The starting design is an 84-residue helical minibinder that lays its second and third helices across a largely hydrophobic, helical face of its target, a TetR family transcriptional regulator from Bacillales.

Target sequence: MYIVRDNFPVQSFASSMSSASKGAPSFHNKFIAFLIEEFKDEMDKVKNKGLSEDVIVKFAANAYVGVLVSWLKEGMPSSPDIMAKELGILLERIV

Starting design: QEDEAEEELIEFGQPLRRAILDVLRYKRNGSVSPEELERLWREVFIELARRILADFTEELGQANDGEDEEEAERAFEEVLRALR

A model of the two together, with the target as the first chain:
């Protein structure tokens, strides 16, 4: 039995990700936790517009990875360049 | 082993952390071009996407059987090419 067909990787991978995963893979869960801790080390301790740094870091890390995973599971419905740019702009607005 | 897992997290976490910190500094100082910001975010996006796809390939339980593993690797490379 073949997991990936010869003539298409993106659609096949997207389908595999959607059907196999009950939740996020263990790597990106650990990766989100790592980013949260690293942002705490580098963020200014002064509040940003009345928001705690902990909430900002958690929001940014989860949103970035969540949108990326969702985009992959959907079969990359927009171009990678557009998605990377939009994620970057969102992080810039949050931070 | 924990040390290897931590090393991988550091390697993939550092570029995103550095890019965000650099963007914060550039916004405050106005020293970054929109083109450079876009390049930084594309680099971060590709590295994270690459790692997430590799993790999913591993989770699919593909044995190290050659043919199926080679097809999964080829599909992974095609997705990476589409991301560039």
């Amino acid at each position: 039995m073949y997991i990936v067909r010869d003539n298409f990787p993106v659609q096949s991978f997207a389908s595999s990700m959607s059907s196999a995963s009950k939740g996020a893979p263990s790597f990106h869960n650990k990766f989100i936790a790592f980013l949260i801790e690293e942002f705490k080390d580098e963020m200014d301790k002064v509040k940003n517009k009345g928001l705690s740094e902990d909430v900002i870091v958690k929001f940014a890390a989860n949103a970035y990875v969540g949108v990326l995973v969702s985009w992959l599971k959907e079969g990359m419905p927009s171009s990678p360049d557009i998605m990377a740019k939009e994620l970057g702009i969102l992080l810039e607005r949050i931070v | 082993q924990e040390d290897e897992a931590e090393e991988e997290l550091i390697e993939f976490g550092q570029p995103l952390r550095r890019a965000i910190l650099d963007v914060l500094r550039y916004k405050r100082n106005g020293s970054v071009s929109p083109e450079e910001l876009e390049r930084l975010w594309r680099e971060v996006f590709i590295e994270l996407a690459r790692r997430i796809l590799a993790d999913f390939t591993e989770e699919l339980g593909q044995a190290n059987d050659g043919e199926d593993e080679e097809e999964a690797e080829r599909a992974f490379e095609e997705v990476l090419r589409a991301l560039r």

Nothing here is measured: the structures and all effects on binding are a model's predictions.

On binder helix 3, Trp41 rests against target Tyr64, Gly88 and Leu91 and hydrogen-bonds to Glu92, while Phe45 sits among target Leu68, Trp71, Pro80, Met83, Ala84 and Leu87. On helix 2, Arg17 forms salt bridges with target Glu38 and Glu42. Each candidate is made from, and compared with, the working design, meaning the best so far.

The first candidate is F56D, on helix 3, where Phe56 lies against target Met17 and Ser21. It is expected to be a weaker binder. The model cannot place it reliably, possibly because a charged group replaces a hydrophobic contact and nothing makes up the loss.

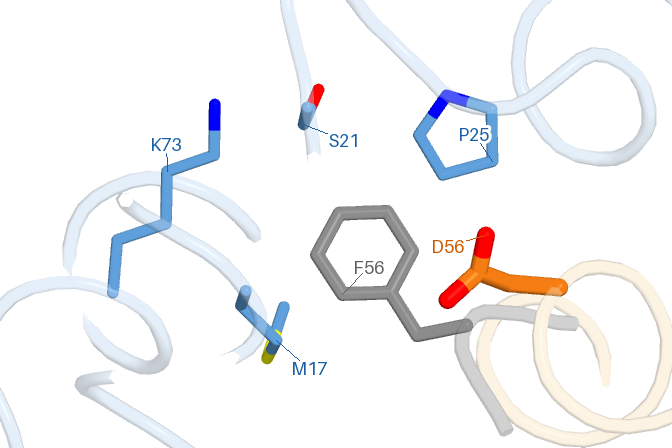
F56D laid onto the earlier pose near target Met17 and Ser21, with the old side chain gray, the new one orange and target residues blue. Throughout, dashed lines are the polar contacts of just the one model drawn; the description keeps to bonds found in a majority of the models.

E71D shortens a helix 4 glutamate that has no steady contact with the target. The substitution is predicted to be neutral and is not kept. Asp71 finds no partner either, as seems reasonable for a conservative change outside the interface.

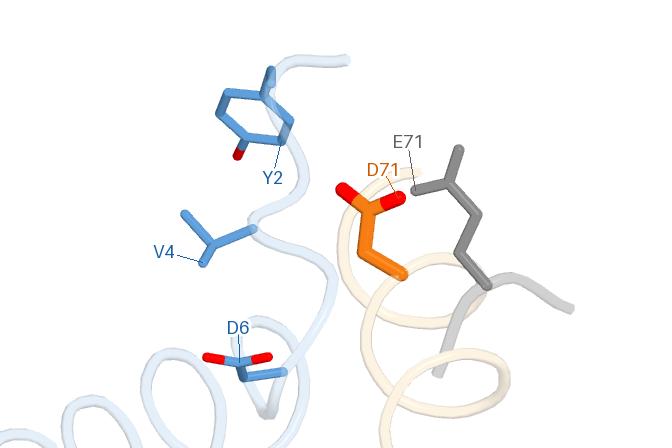
E71D, with target Tyr2, Val4 and Asp6.

Further along helix 4, A75N replaces an alanine that grazes target Pro9. This candidate ranks higher and becomes the working design. Asn75 brushes target Ser12 as well as Pro9. Its amide may suit the serine hydroxyl, though contacts this light explain little.

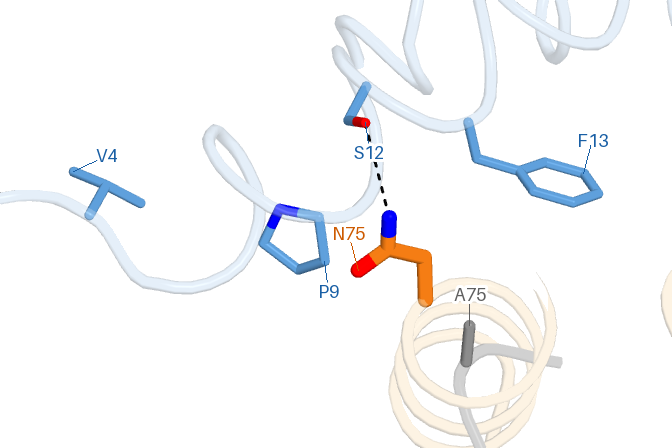
A75N, with target Pro9, Ser12 and Phe13.

A5S and L9F come together. Ala5, on helix 1, just reaches target Lys30, and Leu9, in the following loop, nestles against target Phe27, Lys30, Phe31 and Phe34. The pair is computed to be unfavorable. Ser5 has no steady contact and Phe9 keeps the leucine's neighbors, so the contacts offer no clear cause.

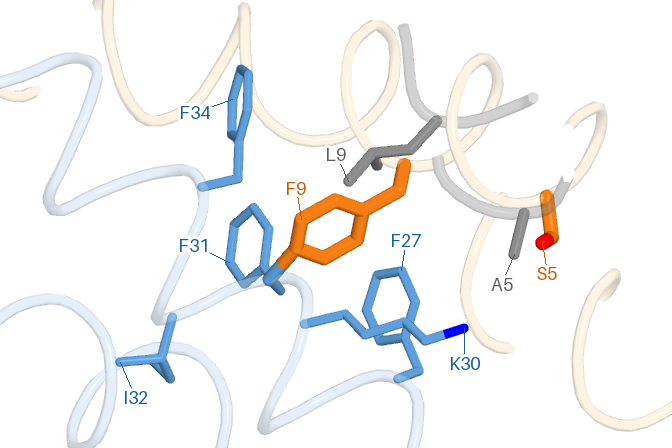
L9F and A5S, with target Phe27, Lys30, Phe31 and Phe34.

L37R changes a helix 3 leucine that skims target Glu92. The candidate ranks about level with the working design, which stays. Arg37 forms a salt bridge with that glutamate, but contacts elsewhere come and go, with binder Ile20 leaving target Phe39. An exposed ion pair may gain little over the same charges in water.

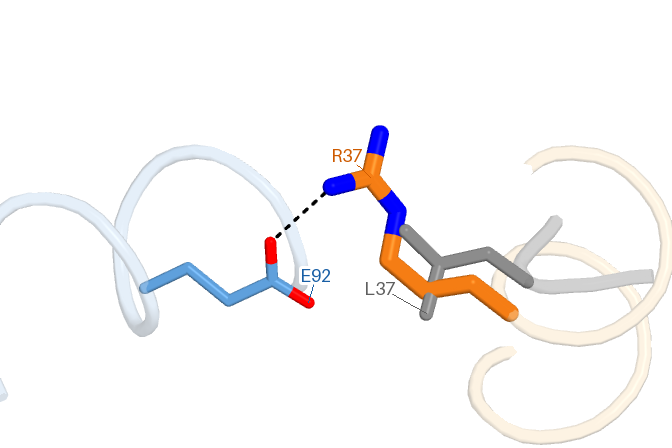
L37R, with target Glu92.

The next candidate combines E38R, T57F, E59L and N75A. The old residues all make light contact: Glu38 with target Lys85, Thr57 with target Phe13, Glu59 with target Ala20, Ala24 and Ser26, and Asn75 with target Pro9 and Ser12. The set is expected to reduce affinity sharply. No dependable pose emerges. Arginine near target Lys85 and loss of the favorable asparagine are both plausible causes, but neither is isolated.

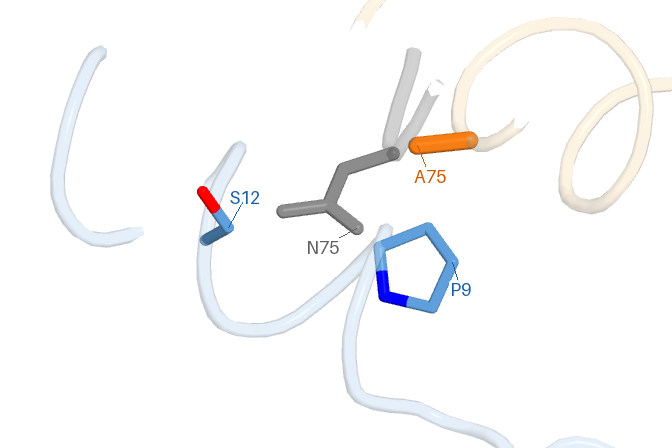
N75A, with target Pro9 and Ser12.

F76L and L83F both fall on helix 4. Phe76 has no steady partner, while Leu83 fits against target Trp71, Met76 and Pro80. Together they are predicted to be deleterious. Leu76 makes no lasting contact, and Phe83 retains only target Pro80, suggesting that a flat ring fits this spot less well than leucine.

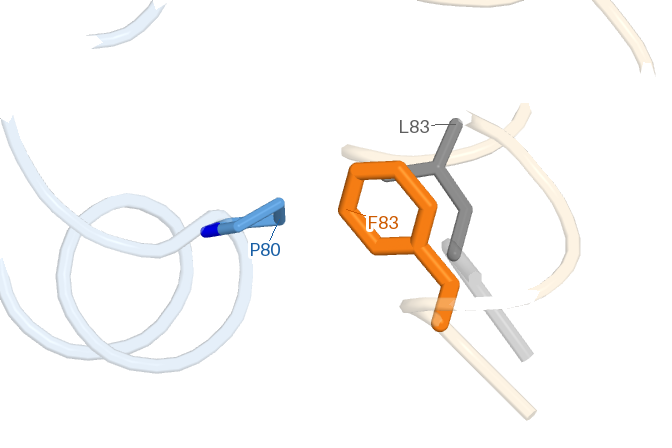
L83F beside target Pro80, with the old binder laid onto the new pose.

A5Q lengthens the binder alanine at the edge of target Lys30. Predicted affinity is essentially unchanged, and the substitution is dropped. Gln5 settles on no target residue, so this position appears to contribute little.

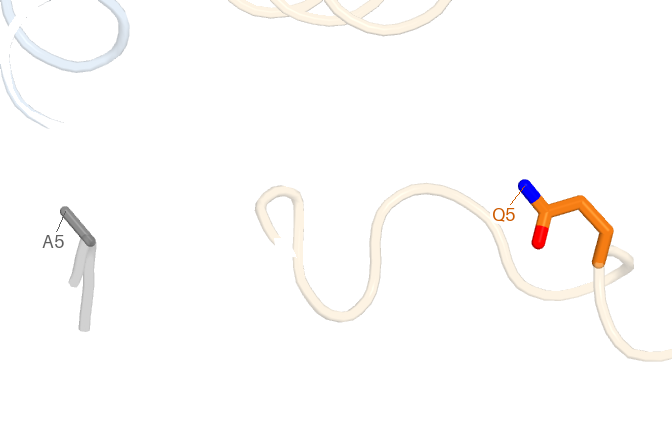
A5Q, with the old binder laid onto the new pose and no target residue near enough to draw.

K27Y and E59Q replace Lys27, which leans on target Glu92 from helix 2, and Glu59, which brushes target Ala20, Ala24 and Ser26. The candidate ranks lower. Its placement is uncertain, leaving no new contacts to read. Tyrosine may be too bulky at position 27, though the change at 59 could equally be responsible.

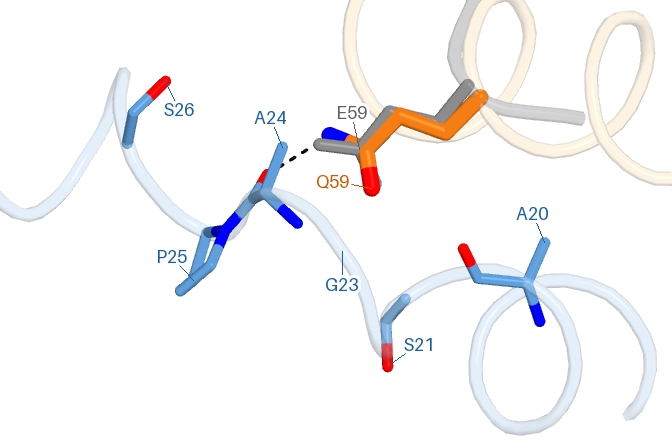
E59Q, with target Ala20, Ala24 and Ser26.

L16I and L21R, on helix 2, are tried with L37R. Leu16 rests on target Phe31, while Leu21 and Leu37 only graze target Glu42 and Glu92, respectively. The combination is expected to enhance affinity, and all three substitutions are carried forward. The pose shifts: Ile16 meets target Phe34, Arg21 forms salt bridges with target Glu38 and Glu42, and Arg37 pairs with target Glu92. Arginine plausibly suits this acidic rim better than leucine. Since L37R alone is neutral, the gain probably needs at least one of the helix 2 changes.

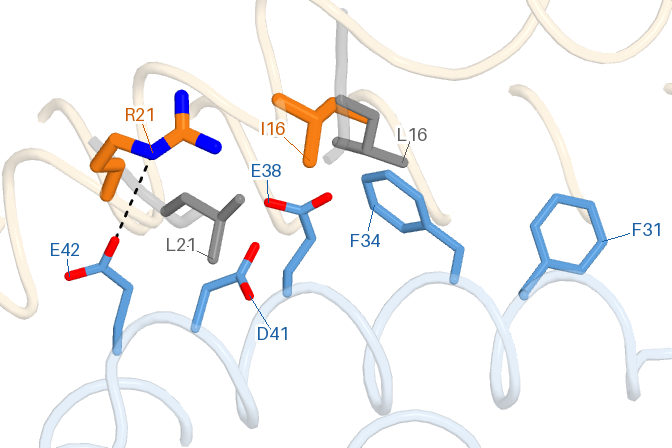
L21R and L16I, with target Phe31, Phe34, Glu38 and Glu42.

Next come L24F, K27L, V44I and A72L. Leu24 contacts target Phe39 and Glu42. Lys27 hydrogen-bonds to the backbone of target Glu92 but lies near the like charge of target Lys47. Val44 and Ala72 lightly touch target Tyr64 and Phe13, respectively. This candidate is expected to be a stronger binder and becomes the working design. Phe24 adds target Val95 to the leucine's contacts, Leu27 lies along target Glu92, and Leu72 settles against target Phe13, while Ile44 still only skims target Tyr64. Fuller hydrophobic packing and relief of charge repulsion may both help, in unknown shares.

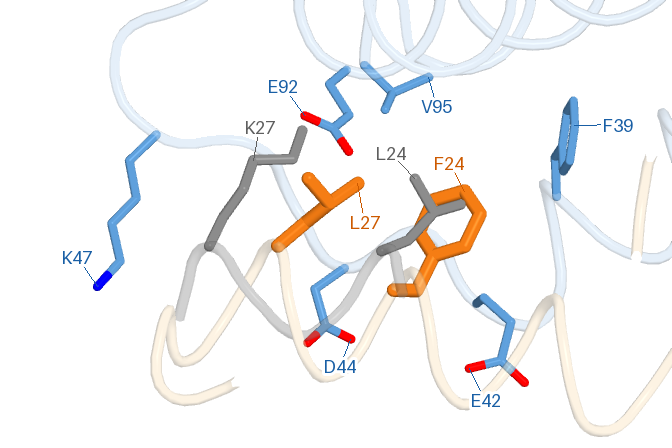
L24F and K27L, with target Phe39, Glu42, Lys47, Glu92 and Val95.

Another candidate carries E38D, I52T, D55S and A82V. Glu38 pairs with target Lys85, and Ile52 sits among target Phe27, Phe31 and Val69. Asp55 forms a salt bridge with target Lys30 and touches Phe31, while Ala82 grazes target Val10, Met76 and Pro80. The set is computed to be unfavorable. Asp38 keeps its salt bridge and Val82 meets target Met76, but Thr52 now contacts target Phe27, Leu68 and Leu72, and Ser55 only target Phe27. The cost may lie in putting a hydroxyl in a hydrophobic patch and losing the ion pair at position 55.

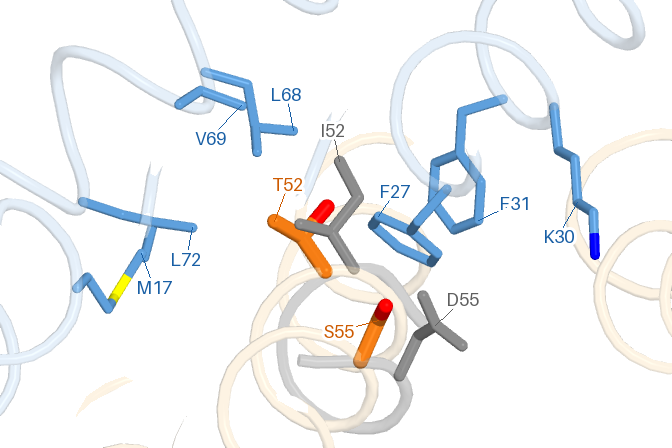
I52T and D55S, with target Phe27, Lys30, Phe31, Leu68, Val69 and Leu72.

F12M, F24L, A49M and F56W exchange one set of hydrophobic residues for another. Phe12, in the binder's loop, lies against target Phe31 and Phe34, Phe24 against target Phe39, Glu42 and Val95, and Ala49 against target Leu68. Phe56 is by now surrounded by target Phe13, Ser16, Met17, Ala20 and Phe27. The candidate ranks far lower. In a shifted pose, Met12 hardly reaches target Phe27, Leu24 lacks the contact with target Val95, Met49 extends to target Trp71, and Trp56 moves to target Val69, Leu72 and Lys73. Extra bulk on helix 3 may displace the binder just as the loss of rings elsewhere loosens it.

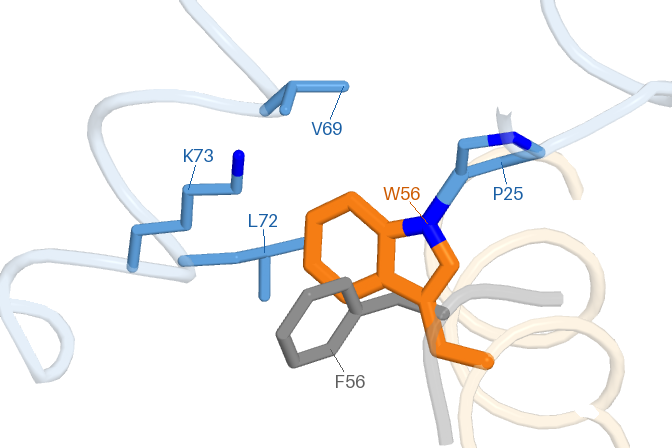
F56W near target Val69, Leu72 and Lys73, with the old binder laid onto the new pose.

I46Q, A49W, D55Y and F56V all lie on helix 3. Ile46 brushes target Pro80, Ala49 faces target Leu68, Asp55 pairs with target Lys30, and Phe56 occupies the patch around target Phe13 and Met17. The result is predicted to be strongly deleterious. The model finds no convincing arrangement for the complex. Crowding by tryptophan at 49 is one possible reason, alongside the lost charge at 55 and reduced coverage at 56.

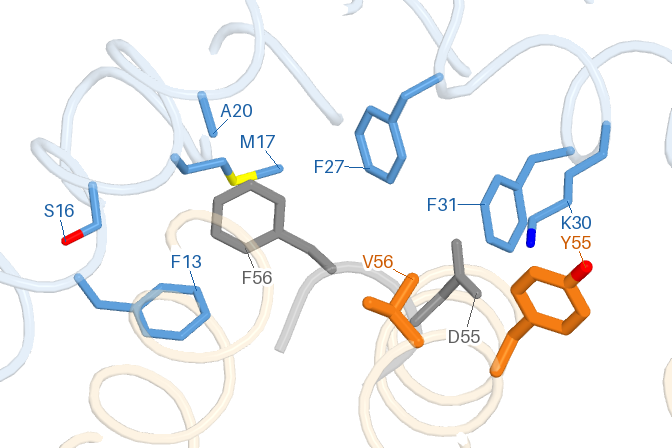
F56V and D55Y laid onto the earlier pose, with target Phe13, Met17, Phe27, Lys30 and Phe31.

R28N, A49Y, N75I and F76I follow. Arg28 hydrogen-bonds to the backbone of target Glu42 and touches Asp44, and Ala49 still faces target Leu68. Asn75 now hydrogen-bonds to target Ser12 and lies against Pro9 and Phe13, the last of which binder Phe76 also contacts. A much weaker binder is expected. Asn28 preserves the backbone bond and Tyr49 reaches target Trp71, Leu72 and Met76, but neither isoleucine holds a contact, and binder Glu78 and Val79 lose partners too. Helix 4 seems to disengage in part, whether through its own substitutions or wedging by the tyrosine.

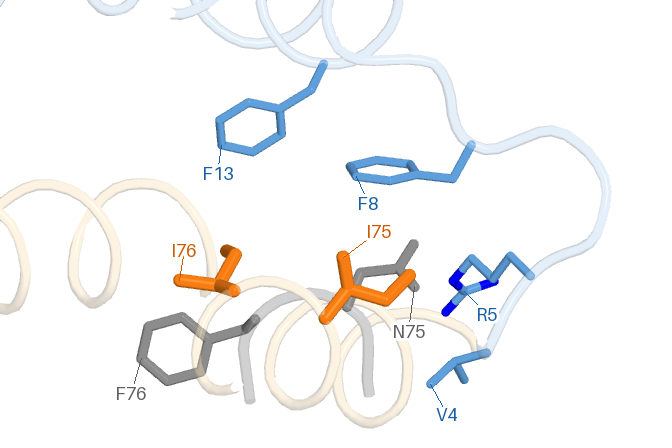
N75I and F76I near target Phe8 and Phe13, with the old binder laid onto the new pose.

F24R, W41K, I46Y and E78S span three helices. Phe24 contacts target Phe39, Glu42 and Val95, and Trp41 contacts target Tyr64, Gly88, Leu91 and Glu92. Ile46 skims target Pro80, and Glu78 rests on target Pro9. The substitutions are computed to be highly unfavorable. No trustworthy pose results. Despite the nearby target glutamates, positive charges probably cannot replace the aromatic packing at 24 and 41, although neither change is tested alone.

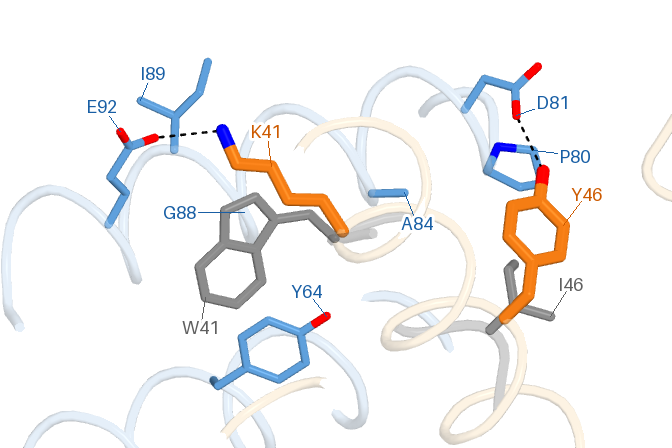
W41K and I46Y, with target Tyr64, Pro80, Gly88 and Glu92.

F56D is paired with T57F. Phe56 lies among target Phe13, Ser16, Met17, Ala20 and Phe27, while Thr57 only grazes target Phe13. The pair is predicted to be beneficial, and both substitutions are kept. Asp56 touches target Met17 and hydrogen-bonds to His28, Phe57 settles against target Phe13, and binder Leu60 gains contact with target Phe13 and Ser16. F56D alone ranks lower in the starting design, so the neighboring ring may supply the hydrophobic contact that aspartate gives up. The substitutions kept in between could also account for the difference.

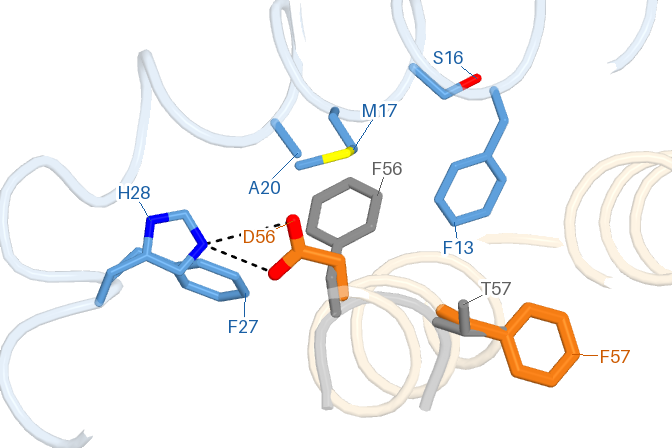
F56D and T57F, with target Phe13, Ser16, Met17 and His28.

This working design is the best overall. It carries L16I, L21R, L24F, K27L, L37R, V44I, F56D, T57F, A72L and A75N, ranks far higher than the start, and has a confidently predicted interface.

Final design: QEDEAEEELIEFGQPIRRAIRDVFRYLRNGSVSPEERERLWREIFIELARRILADDFEELGQANDGEDEEELERNFEEVLRALR

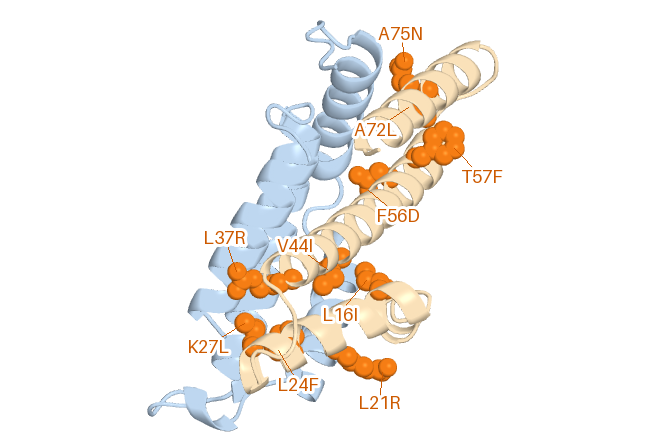
The final complex, with the target pale blue, the binder pale orange and side chains that differ from the start as orange spheres.

Against this target, the predictions favor a hydrophobic center carried by binder helix 3. Trp41 lies by target Leu91 and Glu92, while Phe45, Leu48 and Ile52 gather around target Leu68; the case for 45 and 48 rests on modelled contacts alone. Binder Phe12 and Phe24 extend this surface with aromatic rings. Around target Phe13, the favored side chains are nonpolar at binder positions 57 and 72, with asparagine at 75 to meet target Ser12. At the rim, complementary charge appears to suit: arginines at 17, 21 and 28 face target Glu38 or Glu42, and acids at 38 and 55 face target Lys85 and Lys30, though an added salt bridge is not always a gain.

The predictions disfavor candidates that enlarge Ala49, make position 52 polar, put charges in place of the rings at 24 and 41, or remove the ring at 56 without a hydrophobic replacement nearby. Most of these cautions come from grouped substitutions, so the blame on any single position remains an inference.